# Side-chain swaps in a nanobody against a Cro/CI family regulator

The starting design was a 118-residue nanobody (VHH), modelled against a Cro/CI family transcriptional regulator from Burkholderiales. All structures and binding outcomes described here came from computation, with no laboratory measurement.

Target sequence: MTPQEALLKAIGIVGSQTRLAREIGNGITQAHVHYWLTQAPVVPAEHCPTIEYIVKREVRCEQLNPRVNWWVLRA

Starting nanobody: QVQLQESGGGLVQAGGSLRLSCAASGTISSNDYMGWYRQAPGKEREFVATILYSGRAFYADSVKGRFTISRDNAKNTVYLQMNSLKPEDTAVYYCAVIENSEDDRVYWGQGTQVTVSS

Computed backbone of the complex, before any changes:
């Protein structure tokens, strides 16, 4: 699963890019989510835990951004 | 613009199977995906499954292993094969097309009732 596919799954669970941005909050807009989906190599690490929480762990940080050693934080 | 029509709902006993279909009219981009959502009385609409143009599918944990989503790209039709049905699966099932674009539109069908009796 690519980071883009993982983000697409999260969008599907929540229902739209706008709804995901609203759930993330903190000034994140649909434009941010669209940028992550179309231009970014991975989802920004600072938003991955919030997305995982929003989707009740059905999409994981490891899938959204494989550049980070998430296992260190989970131990 | 996309219009969606679901079919295949009905009454079935627990342990039974149903196959839902959803035909889309209009243009669907290869970047968009189709899916199924459901809403039980008194609950919020929830994710069931989505499928990409490529056939890559995603499932809610509650249905994984029992439900299979598929699509026929030539017919712009998505299917949901529901096996080992439980009373908890009782809901109105909605077909959706989710645009993967700046427009961020989601198109919904009118829904089809699935009732699973014990």
């Amino acid at each position: 699963m690519t980071p883009q596919e993982a983000l697409l799954k999260a969008i599907g669970i929540v229902g739209s890019q706008t709804r995901l941005a609203r759930e993330i909050g903190n000034g994140i807009t649909q434009a941010h989510v669209h940028y992550w989906l179309t231009q970014a190599p991975v989802v920004p690490a600072e938003h991955c835990p919030t997305i995982e929480y929003i989707v009740k762990r059905e999409v994981r940080c490891e899938q959204l951004n494989p550049r980070v050693n998430w296992w260190v934080l989970r131990a | 613009q996309v219009q969606l029509q679901e079919s295949g709902g009905g009454l079935v006993q627990a342990g039974g199977s149903l196959r839902l279909s959803c035909a889309a009219s209009g243009t669907i981009s290869s970047n968009d995906y189709m899916g199924w959502y459901r809403q039980a009385p008194g609950k919020e609409r929830e994710f069931v499954a989505t499928i990409l143009y490529s056939g890559r599918a995603f499932y809610a944990d509650s249905v994984k292993g029992r439900f299979t989503i598929s699509r026929d790209n030539a017919k712009n039709t998505v299917y949901l094969q529901m096996n080992s049905l439980k009373p908890e699966d009782t809901a109105v099932y909605y077909c959706a097309v989710i645009e993967n674009s700046e427009d961020d539109r989601v198109y919904w069908g009118q829904g089809t009732q699935v009732t699973v009796s014990s």

Residues are numbered sequentially along each chain, not by an antibody scheme. The nanobody met a largely helical surface with both its framework and its three binding loops, the CDRs. Its Tyr33, in CDR1, lay against target Leu8, and its framework Tyr37 against target Gly12, each hydrogen-bonding to its partner's backbone. Framework Phe47 covered target Gly12 and Ile13. In CDR2, Arg56 formed a salt bridge with target Glu5, and Phe58 rested on target Met1, Glu5 and Lys9. In CDR3, Asn100 leaned on target Leu37, while Asp104 made hydrogen bonds to target Gln17 and Thr18.

Each variant was made from, and compared with, the current lead, meaning the best design up to that point.

1. With R56L in CDR2, predicted binding was much weaker. Arg56 had paired its positive charge with target Glu5, and with leucine there the nanobody could not be placed reliably on the target. A purely hydrophobic side chain may be a poor neighbor for that glutamate, although this variant could not separate the loss of arginine from the arrival of leucine. The starting design remained the current lead.

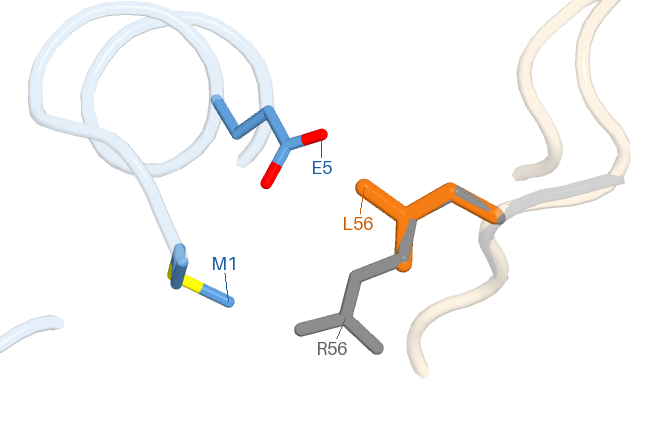
The R56L swap, laid onto the earlier design's pose near target Met1 and Glu5, with the old side chain in gray, the new one in orange and target residues in blue. Here and below, any dashes link polar atoms that lie close in one sampled model; some don't hold up in repeat predictions, and the text doesn't count them.

2. S29Y in CDR1 and R56T in CDR2 came together, and the modelled interface improved. Neither serine nor tyrosine at position 29 kept a consistent contact with the target. Thr56 gave up the salt bridge and only grazed target Glu5, so that charge pair was dispensable in this setting. These contacts did not explain the gain, and neither swap could be credited alone. Both were carried forward.

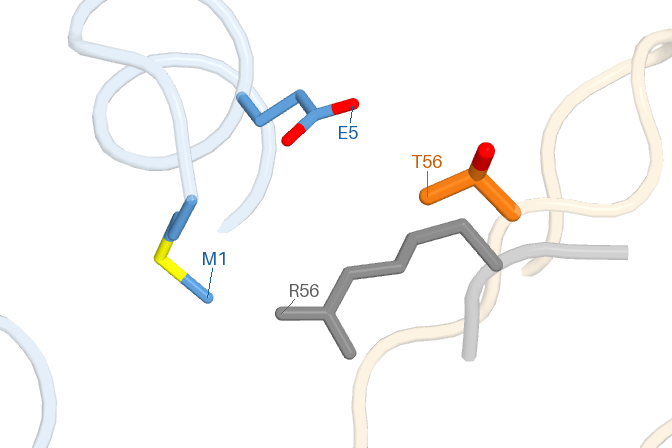
The R56T swap beside target Met1 and Glu5.

3. The variant combining L52H and Y59P, both in CDR2, was expected to be a much weaker binder. In the current lead, Leu52 sat against target Leu8, and Tyr59 brushed target Lys9 and Glu58. The variant had no dependable pose. Histidine may have been too polar for a leucine-to-leucine contact, or proline, which restricts the backbone and lacks an amide hydrogen, may have distorted the chain. Either or both could have been responsible, and neither was kept.

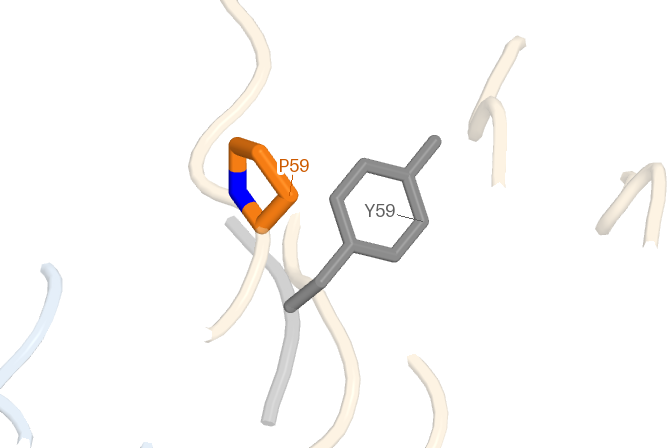
The Y59P swap, with no target residue close enough to be drawn.

4. Y33L, in CDR1, made the modelled interface deteriorate sharply. Tyr33 of the current lead lay across target Leu8 and Gly12 and hydrogen-bonded to the backbone of that glycine. With leucine, no convincing complex emerged. Leucine is hydrophobic but has neither a broad ring nor a hydroxyl, which suggested that this site relied on tyrosine's shape, its hydrogen bond or both. Tyr33 stayed.

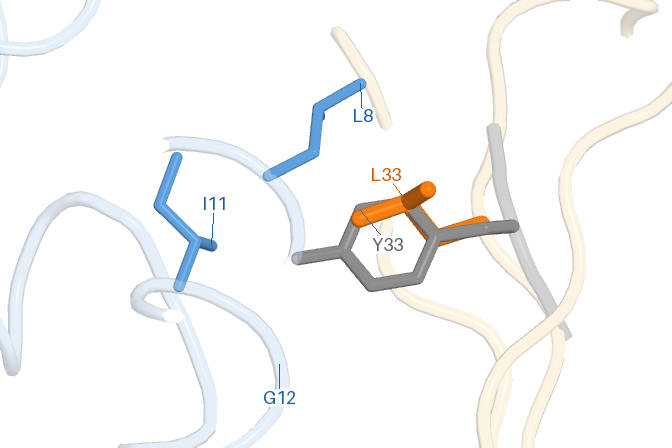
The Y33L swap, laid onto the earlier design's pose, with target Leu8, Ile11 and Gly12.

5. Predicted binding was far weaker with F58E in CDR2 and S101W in CDR3. Phe58 had covered target Met1, Glu5 and Lys9, while Ser101 had made only glancing contact with target Gln17, Gln30 and His34. After the swaps, the nanobody's placement was uncertain. Glutamate removed an aromatic surface and put a negative charge near target Glu5, and tryptophan may have been too large for the space around serine. Their effects could not be separated, and both were dropped.

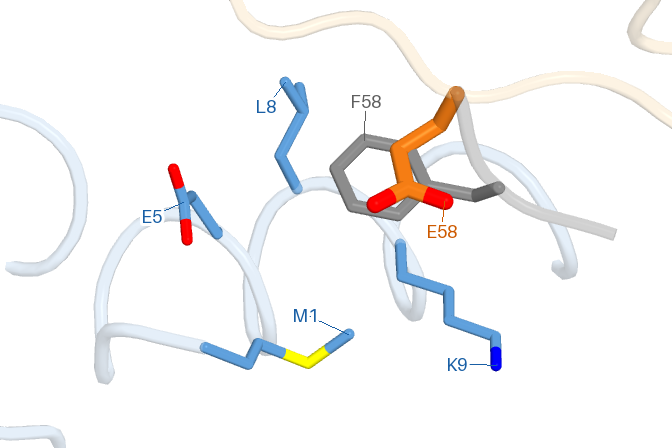
The F58E swap among target Met1, Glu5, Leu8 and Lys9.

6. D104N, in CDR3, gave much weaker predicted binding. Asp104 had hydrogen-bonded to the backbone of target Gln17 and Thr18 and to the Thr18 side chain, while nestling against target Gln17 and Gln30. The asparagine variant found no reliable position. Asparagine is nearly the same size, but it loses the charge and trades an acceptor oxygen for a donor group. Backbone amide groups near the start of a helix often favor a carboxylate, a plausible reason for the loss. Asp104 was retained.

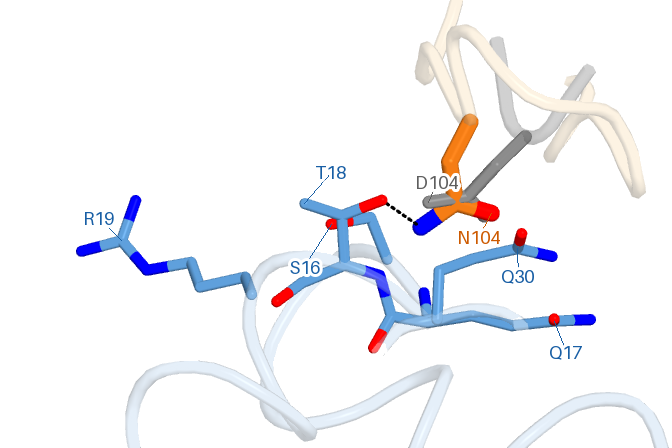
The D104N swap with target Ser16, Gln17, Thr18, Arg19 and Gln30.

7. With Y59D in CDR2, predicted binding was essentially unchanged. Aspartate, like tyrosine before it, only skimmed target Lys9 and Glu58, so this side chain appeared to contribute little. By inference, the loss in variant 3 owed more to proline or to His52 than to removal of the tyrosine ring. The current lead kept Tyr59.

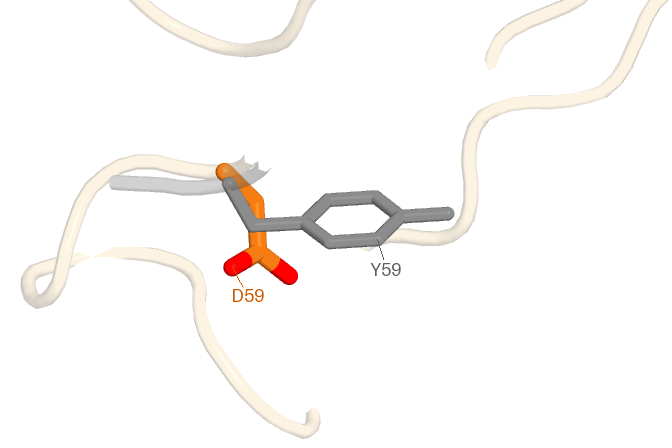
The Y59D swap, with no target residue near enough to be shown.

8. The modelled interface deteriorated greatly with E99D in CDR3. Glu99 had only a marginal contact with target Gln17, yet shortening it by one methylene group, with the charge intact, left no trustworthy pose. The contacts did not account for so large an effect, though a change in loop shape was one possibility. The swap was discarded.

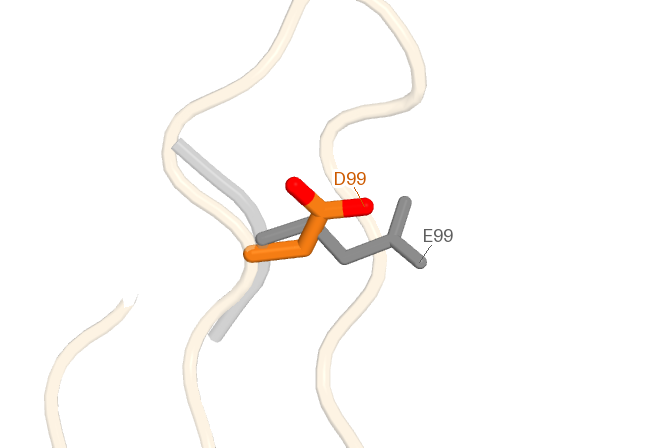
The E99D swap, with no target residue within drawing range.

9. The N100D variant, altered at the next CDR3 position, was expected to be a far weaker binder. In the current lead, Asn100 hydrogen-bonded to target Gln17, whereas the aspartate variant could not be positioned with confidence. Target Leu8 and Leu37 lay nearby, and drawing a charge out of water beside such hydrophobic groups was probably costly. Aspartate was not adopted.

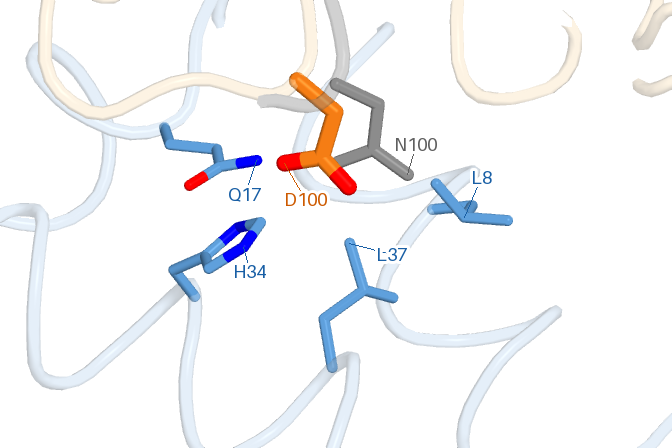
The N100D swap, laid onto the earlier design's pose, with target Leu8, Gln17, His34 and Leu37.

10. T56N, in CDR2, left predicted binding much weaker. Thr56 had scarcely reached target Glu5, but with asparagine the model did not settle on a complex. Both polar asparagine and hydrophobic leucine had now fared badly here, so polarity alone was no explanation. Threonine's compact, branched shape may have suited the local backbone, though the contacts offered no clear answer. Thr56 remained.

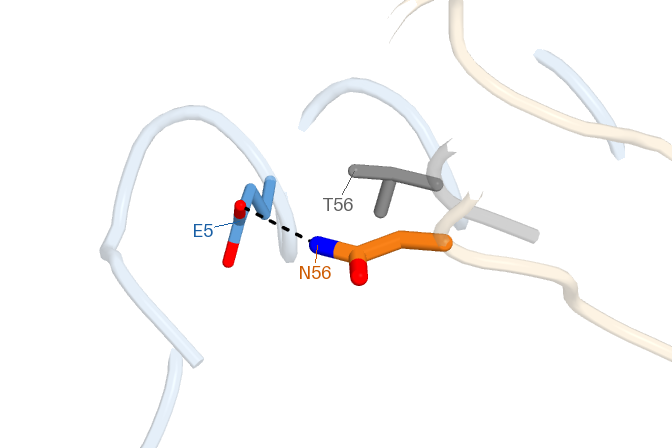
The T56N swap next to target Glu5.

11. With N100L in CDR3, predicted binding was much stronger. Asparagine's hydrogen bond to target Gln17 gave way to leucine packing against target Leu8 and Leu37. Target Gln17 also gained hydrogen bonds to the nanobody's Ser101 backbone and to its Asp104. The likely benefit was that a hydrophobic patch received a matching side chain while the neighboring glutamine found other polar partners. This variant became the current lead.

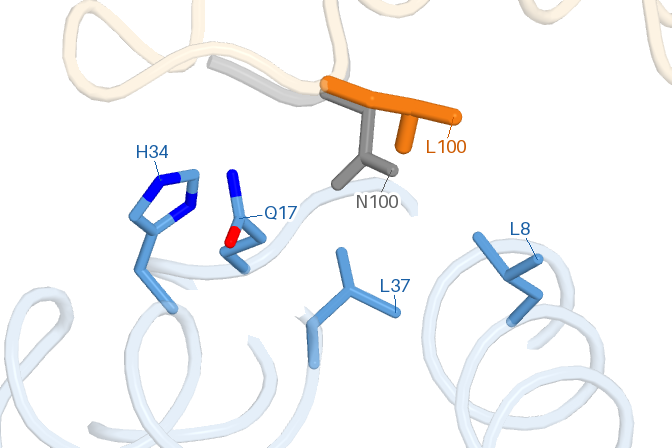
The N100L swap among target Leu8, Gln17, His34 and Leu37.

12. T50Y, in CDR2, caused a large deterioration in the modelled interface. Thr50 had lightly touched target Gly12, and the tyrosine variant had no credible placement. Glycine has no side chain and lets a partner come close to the helix backbone. With the nanobody's Tyr37 and Phe47 already gathered there, another large ring probably lacked room. The current lead kept Thr50.

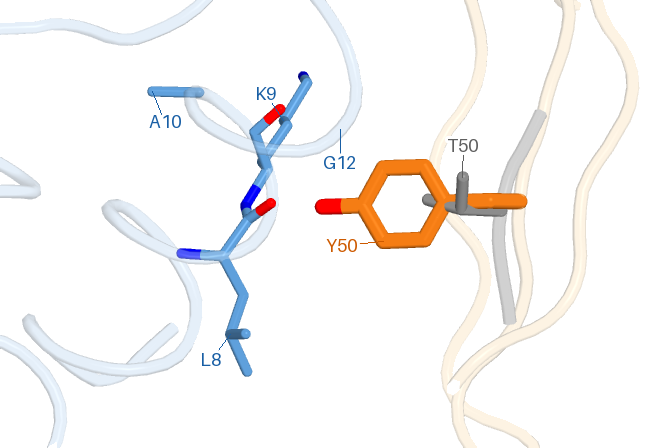
The T50Y swap with target Leu8, Lys9, Ala10 and Gly12.

13. The variant with V106T in CDR3 was expected to be a stronger binder. Val106 had just reached target Gly15 and Ser16, whereas threonine hydrogen-bonded to the backbone of Gly15. The nanobody's Tyr33 also picked up packing against target Gly12. Threonine has nearly the shape of valine, with a hydroxyl in place of one methyl, so it plausibly satisfied a backbone group in this target loop without needing more space. The swap joined the current lead.

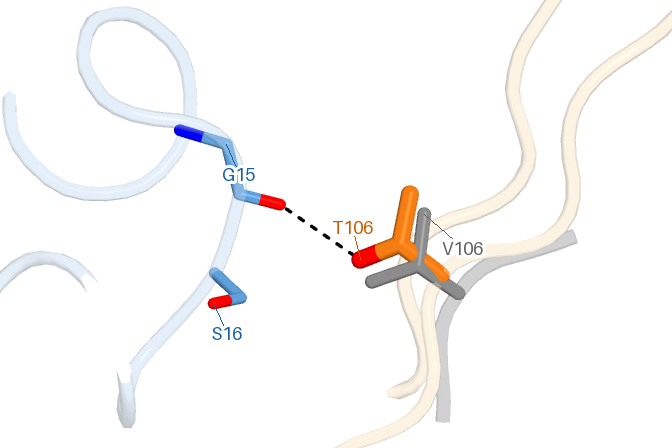
The V106T swap beside target Gly15 and Ser16.

14. Predicted binding became far weaker with I98R in CDR3. Ile98 had sat loosely against target Ile11, Gly12, Gly15 and Ser16, and arginine left the pose unresolved. This uncharged stretch offered no acidic partner, so a long, positive side chain may have been both crowded and poorly compensated for leaving water. Ile98 was kept.

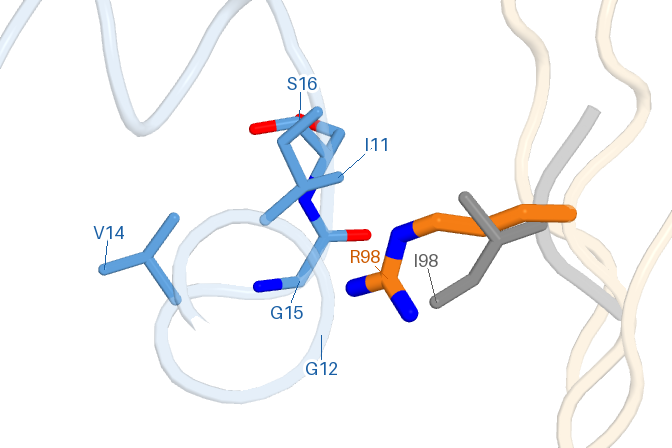
The I98R swap, laid onto the earlier design's pose, with target Ile11, Gly12, Val14, Gly15 and Ser16.

15. L100N restored the original CDR3 residue at this position, and the modelled interface deteriorated markedly. Asparagine recovered its hydrogen bond to target Gln17 but lost leucine's packing with target Leu8 and Leu37. Elsewhere, Tyr33 lost its packing against target Gly12, Leu52 its packing against target Leu8, and the Ser101 backbone its hydrogen bond to target Gln17. New packing between Ile98 and target Gly15 did not compensate. The reversal agreed with variant 11 and suggested that Leu100, which stayed, helped seat the other loops as well.

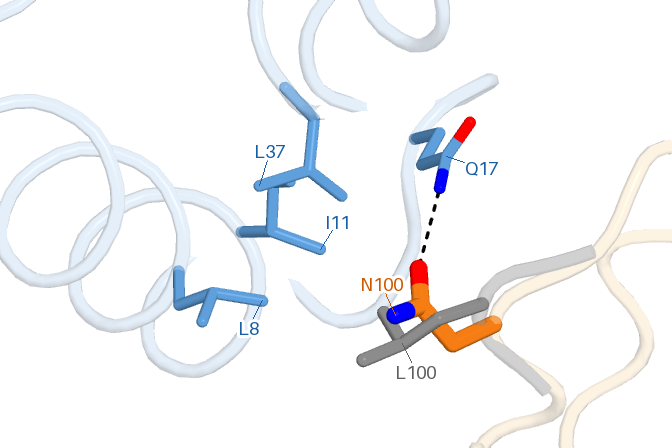
The L100N swap with target Leu8, Ile11, Gln17 and Leu37.

16. With L100I at the same CDR3 position, predicted binding was much weaker. Isoleucine still lay against target Leu8 and Leu37, and hydrogen bonds even appeared from Tyr33 to the backbone of target Gly12 and from the Ser101 backbone to target Gln30. The contacts therefore did not explain the loss. Isoleucine branches closer to the backbone than leucine and may have fitted the patch or the loop less comfortably. The swap was not carried forward.

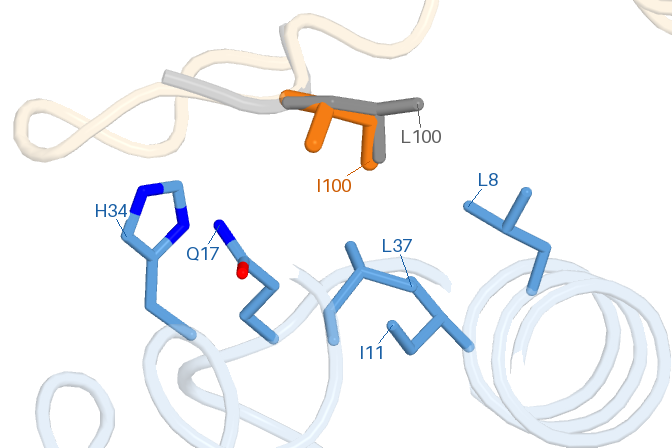
The L100I swap with target Leu8, Ile11, Gln17, His34 and Leu37.

The best design overall was variant 13, carrying S29Y, R56T, N100L and V106T. Its interface was modelled with confidence, and it was expected to be a much stronger binder than the starting nanobody.

Final nanobody: QVQLQESGGGLVQAGGSLRLSCAASGTIYSNDYMGWYRQAPGKEREFVATILYSGTAFYADSVKGRFTISRDNAKNTVYLQMNSLKPEDTAVYYCAVIELSEDDRTYWGQGTQVTVSS

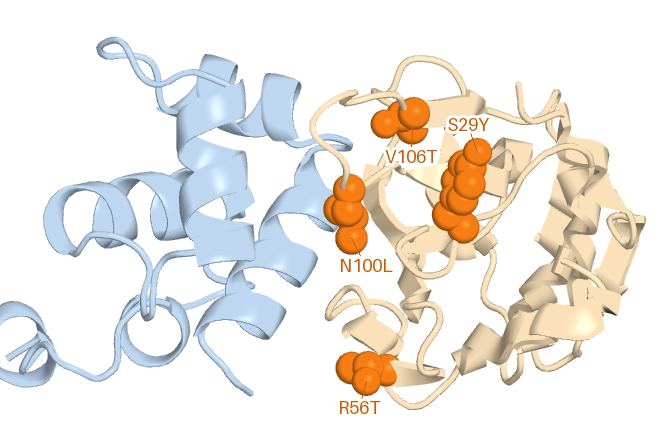
The whole final complex, with the target in pale blue, the nanobody in pale orange and the side chains that differ from the start as orange spheres.

Against this target, the predictions favored aromatic and hydrophobic side chains over the helix bearing target Leu8, Gly12 and Ile13. The nanobody's Tyr33, Tyr37, Phe47, Leu52 and Phe58 supplied them, with the tyrosines also hydrogen-bonding to the target backbone. Of these, only Tyr33 was swapped alone, so the case for the others rested mainly on their contacts. At nanobody position 100, facing target Leu8 and Leu37, leucine was preferred over every alternative tried, including isoleucine.

Along target Gly15 to Thr18, the predictions favored polar groups able to bond to the backbone: a carboxylate at nanobody position 104 and a threonine hydroxyl at 106. Thr56, which arrived together with Tyr29, served without a salt bridge, while position 59 tolerated aspartate.

The predictions argued against placing a large ring at nanobody position 50, arginine at 98, aspartate or asparagine at 100, and leucine or asparagine at 56. They also gave reason to distrust swaps that merely look conservative, since D104N, E99D and L100I each made predicted binding much weaker.